# Shaping a nanobody against a DUF4325 domain protein

The surface this nanobody covers is built from helices and a short stretch of strand. It belongs to a DUF4325 domain-containing protein from Planctomycetia, and it mixes aromatic and aliphatic side chains with polar and charged ones.

The target sequence is: MTPIRVVELIGPVCVDPEDGAVLCQQTHTALAQGACAILDFSGVRTLTSSFLNSAVSCLFANFSVDALSQRLNWTGLDSTDEKLVHLVLKNAARYYNATPDQQAAILSASNRALED

The starting nanobody is: QVQLQESGGGLVQAGGSLRLSCAASGGTVDDLDMAWFRQAPGKAREFAAGINSAYDTTDYEDSVKGRFTISRDNAKNTMYLQMNSLKPEDTAVYYCAAGDYEGIRKLRAEENWDYWGKGTQVTVSS

This is the structural model for those sequences.
Amino acid sequence: MTPIRVVELIGPVCVDPEDGAVLCQQTHTALAQGACAILDFSGVRTLTSSFLNSAVSCLFANFSVDALSQRLNWTGLDSTDEKLVHLVLKNAARYYNATPDQQAAILSASNRALED
Amino acid sequence: QVQLQESGGGLVQAGGSLRLSCAASGGTVDDLDMAWFRQAPGKAREFAAGINSAYDTTDYEDSVKGRFTISRDNAKNTMYLQMNSLKPEDTAVYYCAAGDYEGIRKLRAEENWDYWGKGTQVTVSS
């Protein structure tokens, strides 16, 4: 199982949703082939929720939450970035496990938080 | 300094139900990976059920799947194990376990857990 080295694929500044989509596509390819995916963030200096949300969104759209919890691995994170990843994953998992009405409520709350 | 206290164990007839509780302090159950392990007399402690804090996904040992349900109540900071259709082979000391979030955790591996309760006895009579 070969890690995806995020610093080599994206660079040390992981803030842009378009870069997140690139990581998502690479990760999707590994998972679609039946392999586990390891996302290695060693060398990444800046990590934002905008990048991370984009990095995981297509995965949750295409794979069950259960499959992701068992096959998607995260390494090379400091304690602050681990907490950020944890929050992003919790929010995504809750969203994709929710009913359509609950999803609409979540999106409304998220949009209000972003407007501050 | 997470501390875990199990309760709800006891004697129950086969086919009966029991709900175990694991109250946590020094940490928040919503942010912890958590599991139930059990140790039958003369056997090694084995995984029964677990829950991943990030994905909210659960895992169950095959012999309890469909009969046991793990859950959490964030307001009470407590994890539960609802045990239905109990069998004599479910007789064991049940332990709750917790760990801070990691990028990945093998829920089934006993050695991966940071905090343990003291256990509660469940006895299922035939």

The structures and outcomes here are computed rather than measured, so read every effect on binding as a prediction. Residues are numbered sequentially along each chain, without an antibody numbering scheme, and CDR1, CDR2 and CDR3 are the nanobody's binding loops. Each variant is made from, and compared with, the best design so far, called the template.

1. Here Tyr55Lys, Asp56Leu and Thr57Arg, all in CDR2, lower predicted binding. Together they remove an aromatic ring and make the loop more positive. Neither the starting design nor this variant settles into a reliable position on the target, so contacts cannot explain the difference. The starting design remains the template.

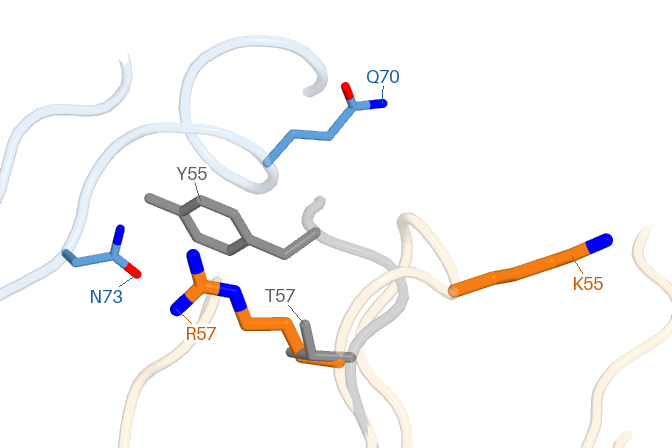
Tyr55Lys and Thr57Arg near target Gln70 and Asn73, with the old binder laid onto the new pose, old side chains in gray, new ones in orange and target residues in blue. Throughout, dashed lines are the polar contacts of just the one model drawn; the text counts only contacts that most of the models share.

2. According to the prediction, Ala54Ile in CDR2 makes the binder better at holding the target. With alanine, the nanobody has no well-defined placement. With isoleucine it has one, and the new side chain rests against target Trp74, His86, Leu89 and Lys90. A larger, branched hydrocarbon probably anchors the loop by covering surface that a methyl group cannot reach. Ala54Ile joins the template.

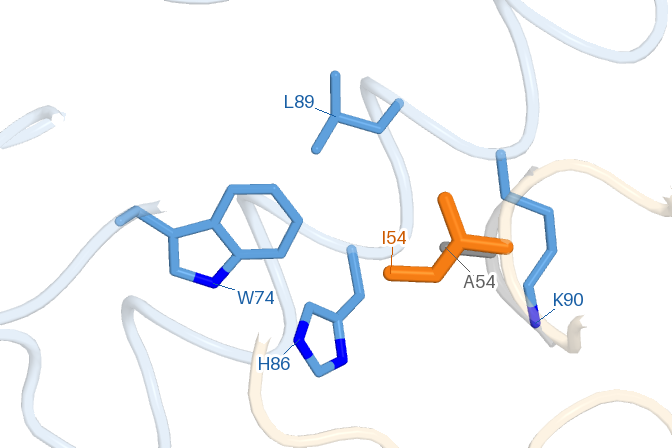
Ala54Ile with target Trp74, His86, Leu89 and Lys90.

3. The Gly103Asn substitution in CDR3 boosts predicted affinity for the target. Glycine only grazes target Asn73 and Trp74, whereas asparagine lies against both and hydrogen bonds to the backbone of Trp74. An exposed strand offers backbone groups that a short amide can pair with, which may explain the gain. The substitution is carried forward.

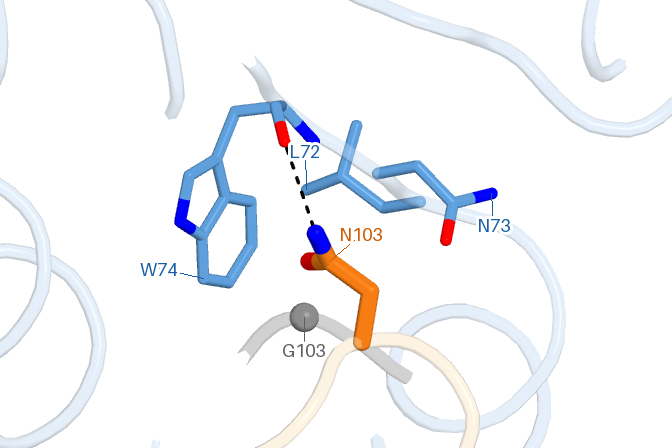
Gly103Asn with target Leu72, Asn73 and Trp74.

4. Here Ile54Tyr in CDR2, with Asn103Pro and Ile104Leu in CDR3, sharply lowers predicted binding. In the template, Ile54 meets target His86, Leu89 and Lys90, Asn103 bonds to the target strand, and Ile104 leans on target Asn73. The variant can no longer be placed with confidence. Tyrosine may be too bulky, and proline cannot make asparagine's hydrogen bond, but the blame cannot be divided among the three. The template stays as it is.

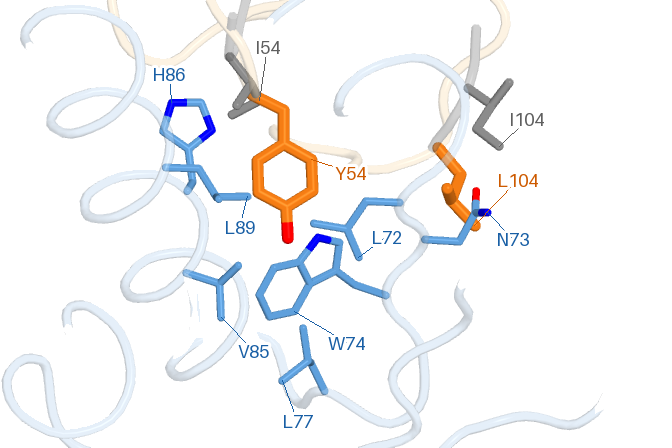
Ile54Tyr and Ile104Leu with target residues including Asn73, Trp74, His86 and Leu89.

5. According to the prediction, Ile104Asn in CDR3 makes the binder about as good as before at holding the target. Isoleucine's packing against target Asn73 gives way to a hydrogen bond with that residue and contact with target Gln70. Elsewhere, binder Thr57 loses touch with target Val65. This polar edge seems to accept either kind of side chain, and the template keeps Ile104.

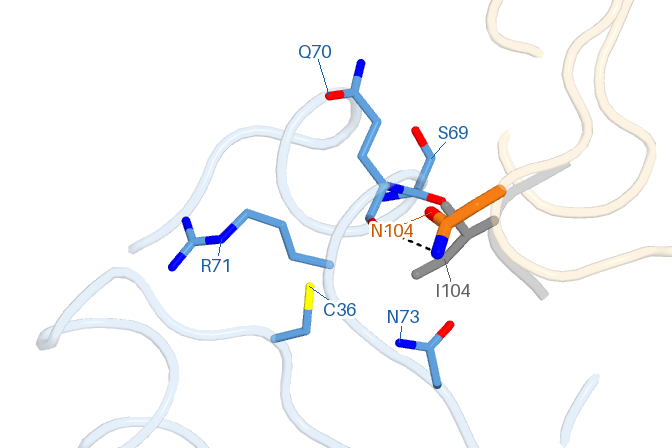
Ile104Asn with target residues including Ser69, Gln70, Arg71 and Asn73.

6. The combination of Asp30Trp in CDR1 with Tyr55Arg and Asp56Ile in CDR2 severely compromises predicted affinity. In the template, Asp30 forms salt bridges with target Lys90 and Arg94, Tyr55 nestles among target Phe60, Val65, Leu68 and Ser69, and Asp56 has no steady partner. The variant has no dependable binding position. Removing acids near a basic patch and putting a charge on a largely hydrophobic one are both plausible causes, though neither is tested alone. None of the three is kept.

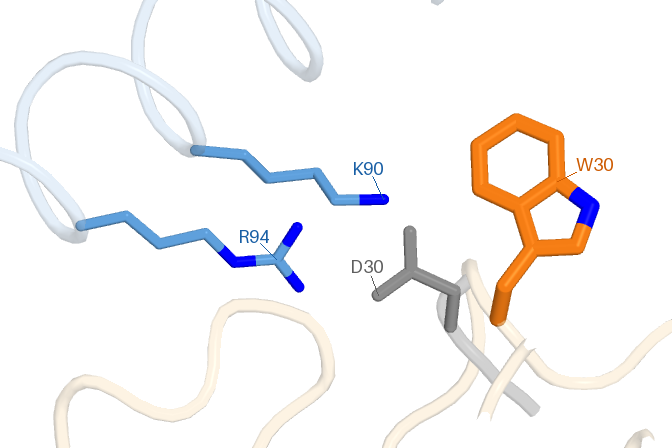
Asp30Trp with target Lys90 and Arg94, the variant laid onto the earlier design's pose.

7. Here Asn103Leu in CDR3 lowers computed binding. Leucine still touches target Trp74 and reaches Glu82 and Val85, but it gives up the contact with target Asn73 and the hydrogen bond to the Trp74 backbone. Since the two side chains are similar in size, the result suggests that the polar amide is what counts here. Asn103 stays.

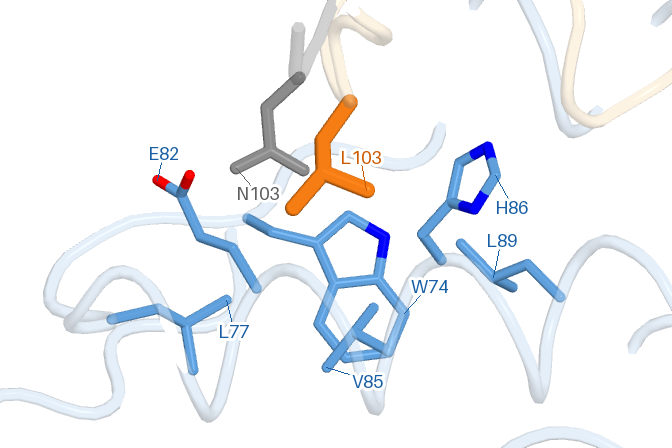
Asn103Leu with target residues including Trp74, Glu82 and Val85, the old binder laid onto the new pose.

8. According to the prediction, Ile54Asn in CDR2 makes the binder worse at holding the target. Isoleucine packs against target His86, Leu89 and Lys90. Asparagine keeps the Leu89 contact, hydrogen bonds to His86 and pairs backbone to backbone with Lys90. Binder Asp31, Tyr55 and Tyr101 also gain contacts, while Asp30 loses a backbone hydrogen bond to target Lys90. The new bonds apparently do not repay the loss of isoleucine's branched shape and packing, perhaps because an amide must shed water to make them. The template is unchanged.

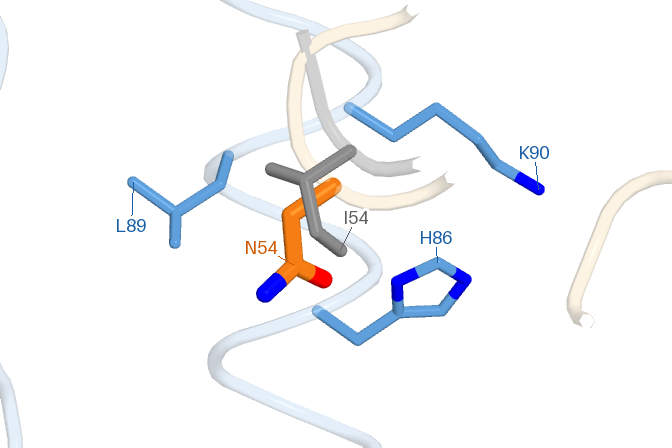
Ile54Asn with target His86, Leu89 and Lys90.

9. The Thr57Phe substitution in CDR2 compromises modelled affinity. Threonine sits against target Val65, Asp66 and Ser69, but the much larger phenylalanine touches only Asp66. The ring probably fits this helical surface poorly, and a carboxylate offers it little hydrophobic contact. The template retains Thr57.

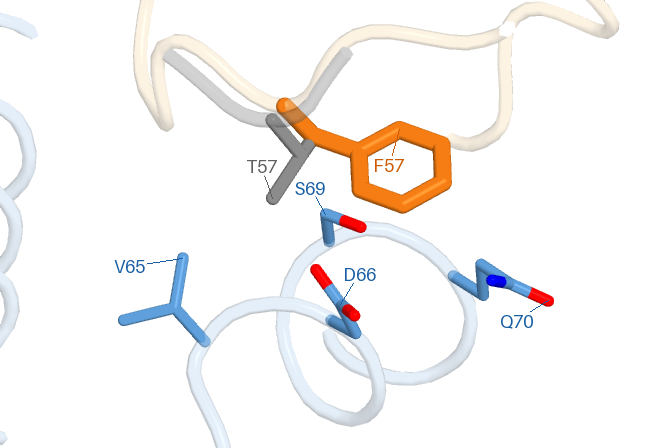
Thr57Phe with target Val65, Asp66, Ser69 and Gln70.

10. Here Tyr101Pro in CDR3 raises predicted binding. Tyrosine lies against target Trp74 and His86, while proline only brushes His86, so direct contact does not explain the gain. However, binder Asn103 picks up a hydrogen bond to target Asn73. Proline restricts the backbone and may hold the loop in a shape that presents Asn103 better. Tyr101Pro enters the template.

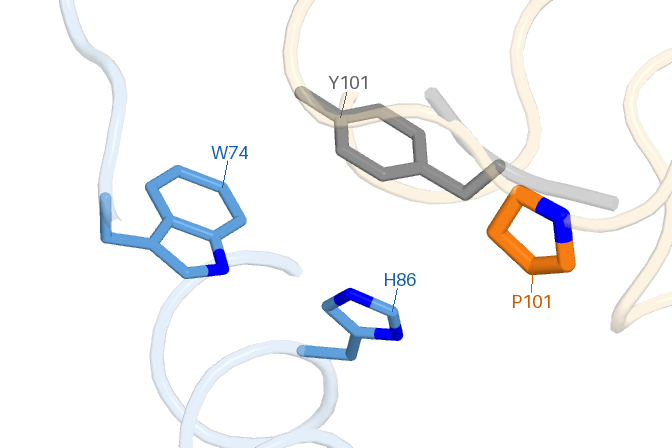
Tyr101Pro with target Trp74 and His86.

11. According to the prediction, Thr57Val in CDR2, with Ile104Leu and Arg105Val in CDR3, makes the binder far worse at holding the target. Position 57 goes from resting on target Val65 to skimming Val65, Asp66 and Ser69. Position 104 leaves target Gln70 and Asn73 and only just reaches Ser69, while position 105 has no lasting contact before or after. Binder Asn103 also loses a hydrogen bond to target Trp74, suggesting that CDR3 loosens from the strand. The variant is set aside.

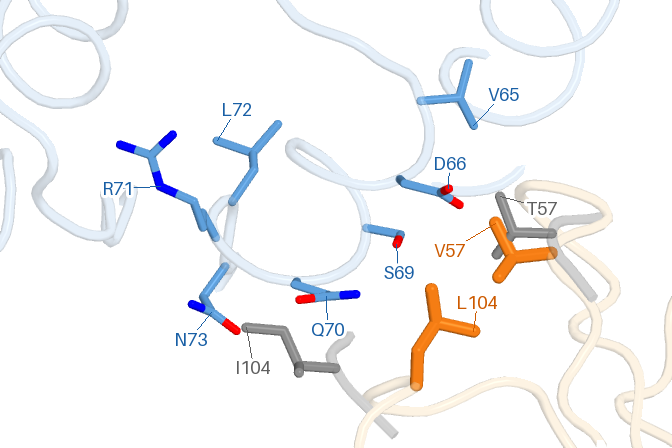
Ile104Leu and Thr57Val with target residues including Val65, Asp66, Ser69, Gln70 and Asn73.

12. The Thr57Val substitution on its own compromises predicted affinity. Valine replaces threonine's hydroxyl with a methyl, keeps the contact with target Val65 and adds Asp66. The visible cost lies in another loop, where binder Asn103 loses hydrogen bonds to target Asn73 and Trp74. In this template, a small change in CDR2 may shift how the whole nanobody sits. The template is unchanged.

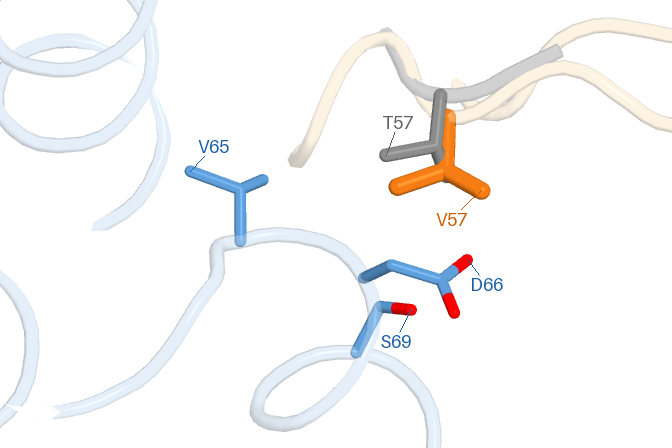
Thr57Val with target Val65, Asp66 and Ser69.

13. Here Ile104Leu, Arg105Val and Glu110Gln, all in CDR3, greatly lower computed binding. Position 104 loses its hold on target Gln70 and Asn73, Val105 lightly touches target Ser69, and position 110 has no steady contact either way. Binder Asn103 loses hydrogen bonds to target Asn73 and Trp74, and binder Asp30 loses its salt bridge with target Arg94. Leucine, which branches farther from the backbone than isoleucine, is a suspect because it also appears at 104 in variants 4 and 11, though always alongside other changes. Nothing is carried forward.

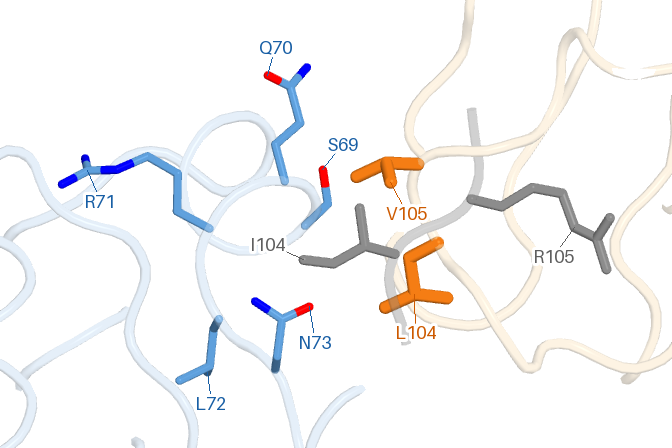
Ile104Leu and Arg105Val with target Ser69, Gln70, Arg71, Leu72 and Asn73.

14. According to the prediction, Gly99Arg, Arg105Val and Asn112Asp in CDR3 make the binder better at holding the target. Unlike arginine, Val105 settles on target Ser69, and its backbone hydrogen bonds to the Ser69 backbone and to target Gln70. Positions 99 and 112 have no stable target contact before or after. Binder Ser53, Ile54 and Asp56 gain contacts with target Lys90, while salt bridges from binder Asp30 to target Arg94 and from binder Asp31 to target Lys90 disappear. Val105 also appears in variants 11 and 13, so any benefit from it probably depends on its surroundings, perhaps on keeping Ile104. All three substitutions join the template.

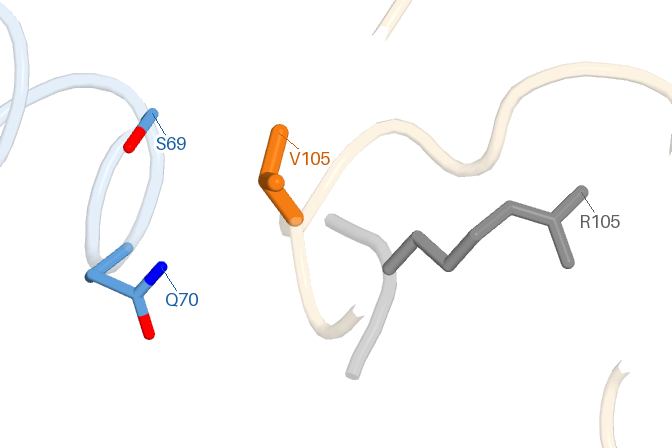
Arg105Val with target Ser69 and Gln70.

15. The Asn52Asp, Ile54Thr and Thr57Val substitutions in CDR2 together boost predicted affinity. Thr54 keeps isoleucine's contact with target Leu89 and hydrogen bonds to His86, giving up Trp74 and the backbone bond with Lys90. Unlike asparagine, threonine adds polarity while still branching next to the backbone, which may suit this spot. Position 57 stays on target Val65, and position 52 still has no steady partner. Binder Asp30 and Asp31 recover their salt bridges and Pro101 rests on target His86, although binder Ser53 loses its bond to target Lys90 and Tyr55 leaves target Leu89 and Ala93. Thr57Val is unfavorable alone in variant 12, so it is either tolerated or outweighed here. All three are kept and share the credit.

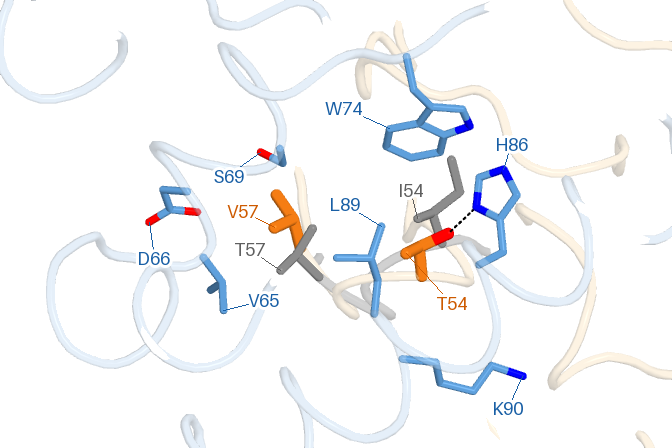
Ile54Thr and Thr57Val with target residues including Val65, Trp74, His86, Leu89 and Lys90.

Variant 15 is the best design overall, with a confidently modelled interface and far better predicted binding than the start. Relative to the starting nanobody, it carries Asn52Asp, Ala54Thr, Thr57Val, Gly99Arg, Tyr101Pro, Gly103Asn, Arg105Val and Asn112Asp.

Its sequence is: QVQLQESGGGLVQAGGSLRLSCAASGGTVDDLDMAWFRQAPGKAREFAAGIDSTYDVTDYEDSVKGRFTISRDNAKNTMYLQMNSLKPEDTAVYYCAARDPENIVKLRAEEDWDYWGKGTQVTVSS

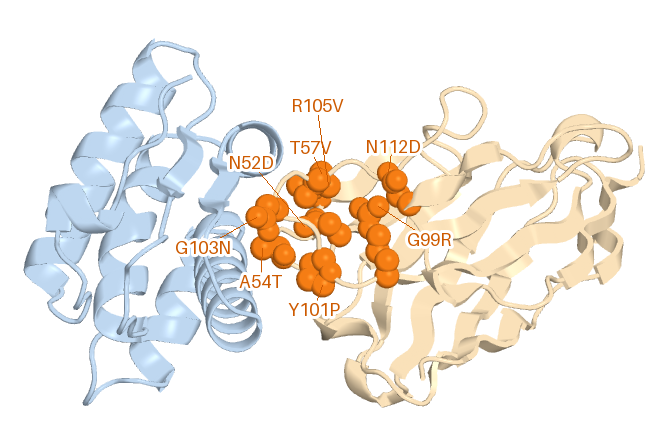
The whole final complex, with the target in pale blue, the binder in pale orange and the side chains that differ from the start as orange spheres.

So what does this target want from a binder? Along the target strand, the predictions favor an amide at binder position 103 that hydrogen bonds to target Asn73 and Trp74, with proline at 101 probably shaping the loop. Beside it, isoleucine and asparagine do about equally well at 104. In the company of Ile104, Arg99 and Asp112, valine at 105 brings the binder's backbone up to target Ser69 and Gln70.

On the helices, the predictions favor a side chain at binder position 54 that branches next to the backbone and meets target His86 and Leu89: isoleucine, or threonine together with Asp52 and Val57. The best design also keeps aromatic Tyr55 on the patch formed by target Phe60, Val65 and Leu68, and a compact residue at 57. Its acidic Asp30, Asp31 and Asp56 face target Lys90 and Arg94.

The predictions disfavor alanine or asparagine at binder position 54, phenylalanine at 57, and glycine or leucine at 103. They also disfavor every tested combination that includes leucine at 104 or replaces Tyr55 and Asp56, although those changes are never isolated. Thr57Val and Arg105Val each appear in both gains and losses, so they are best judged together with the residues around them.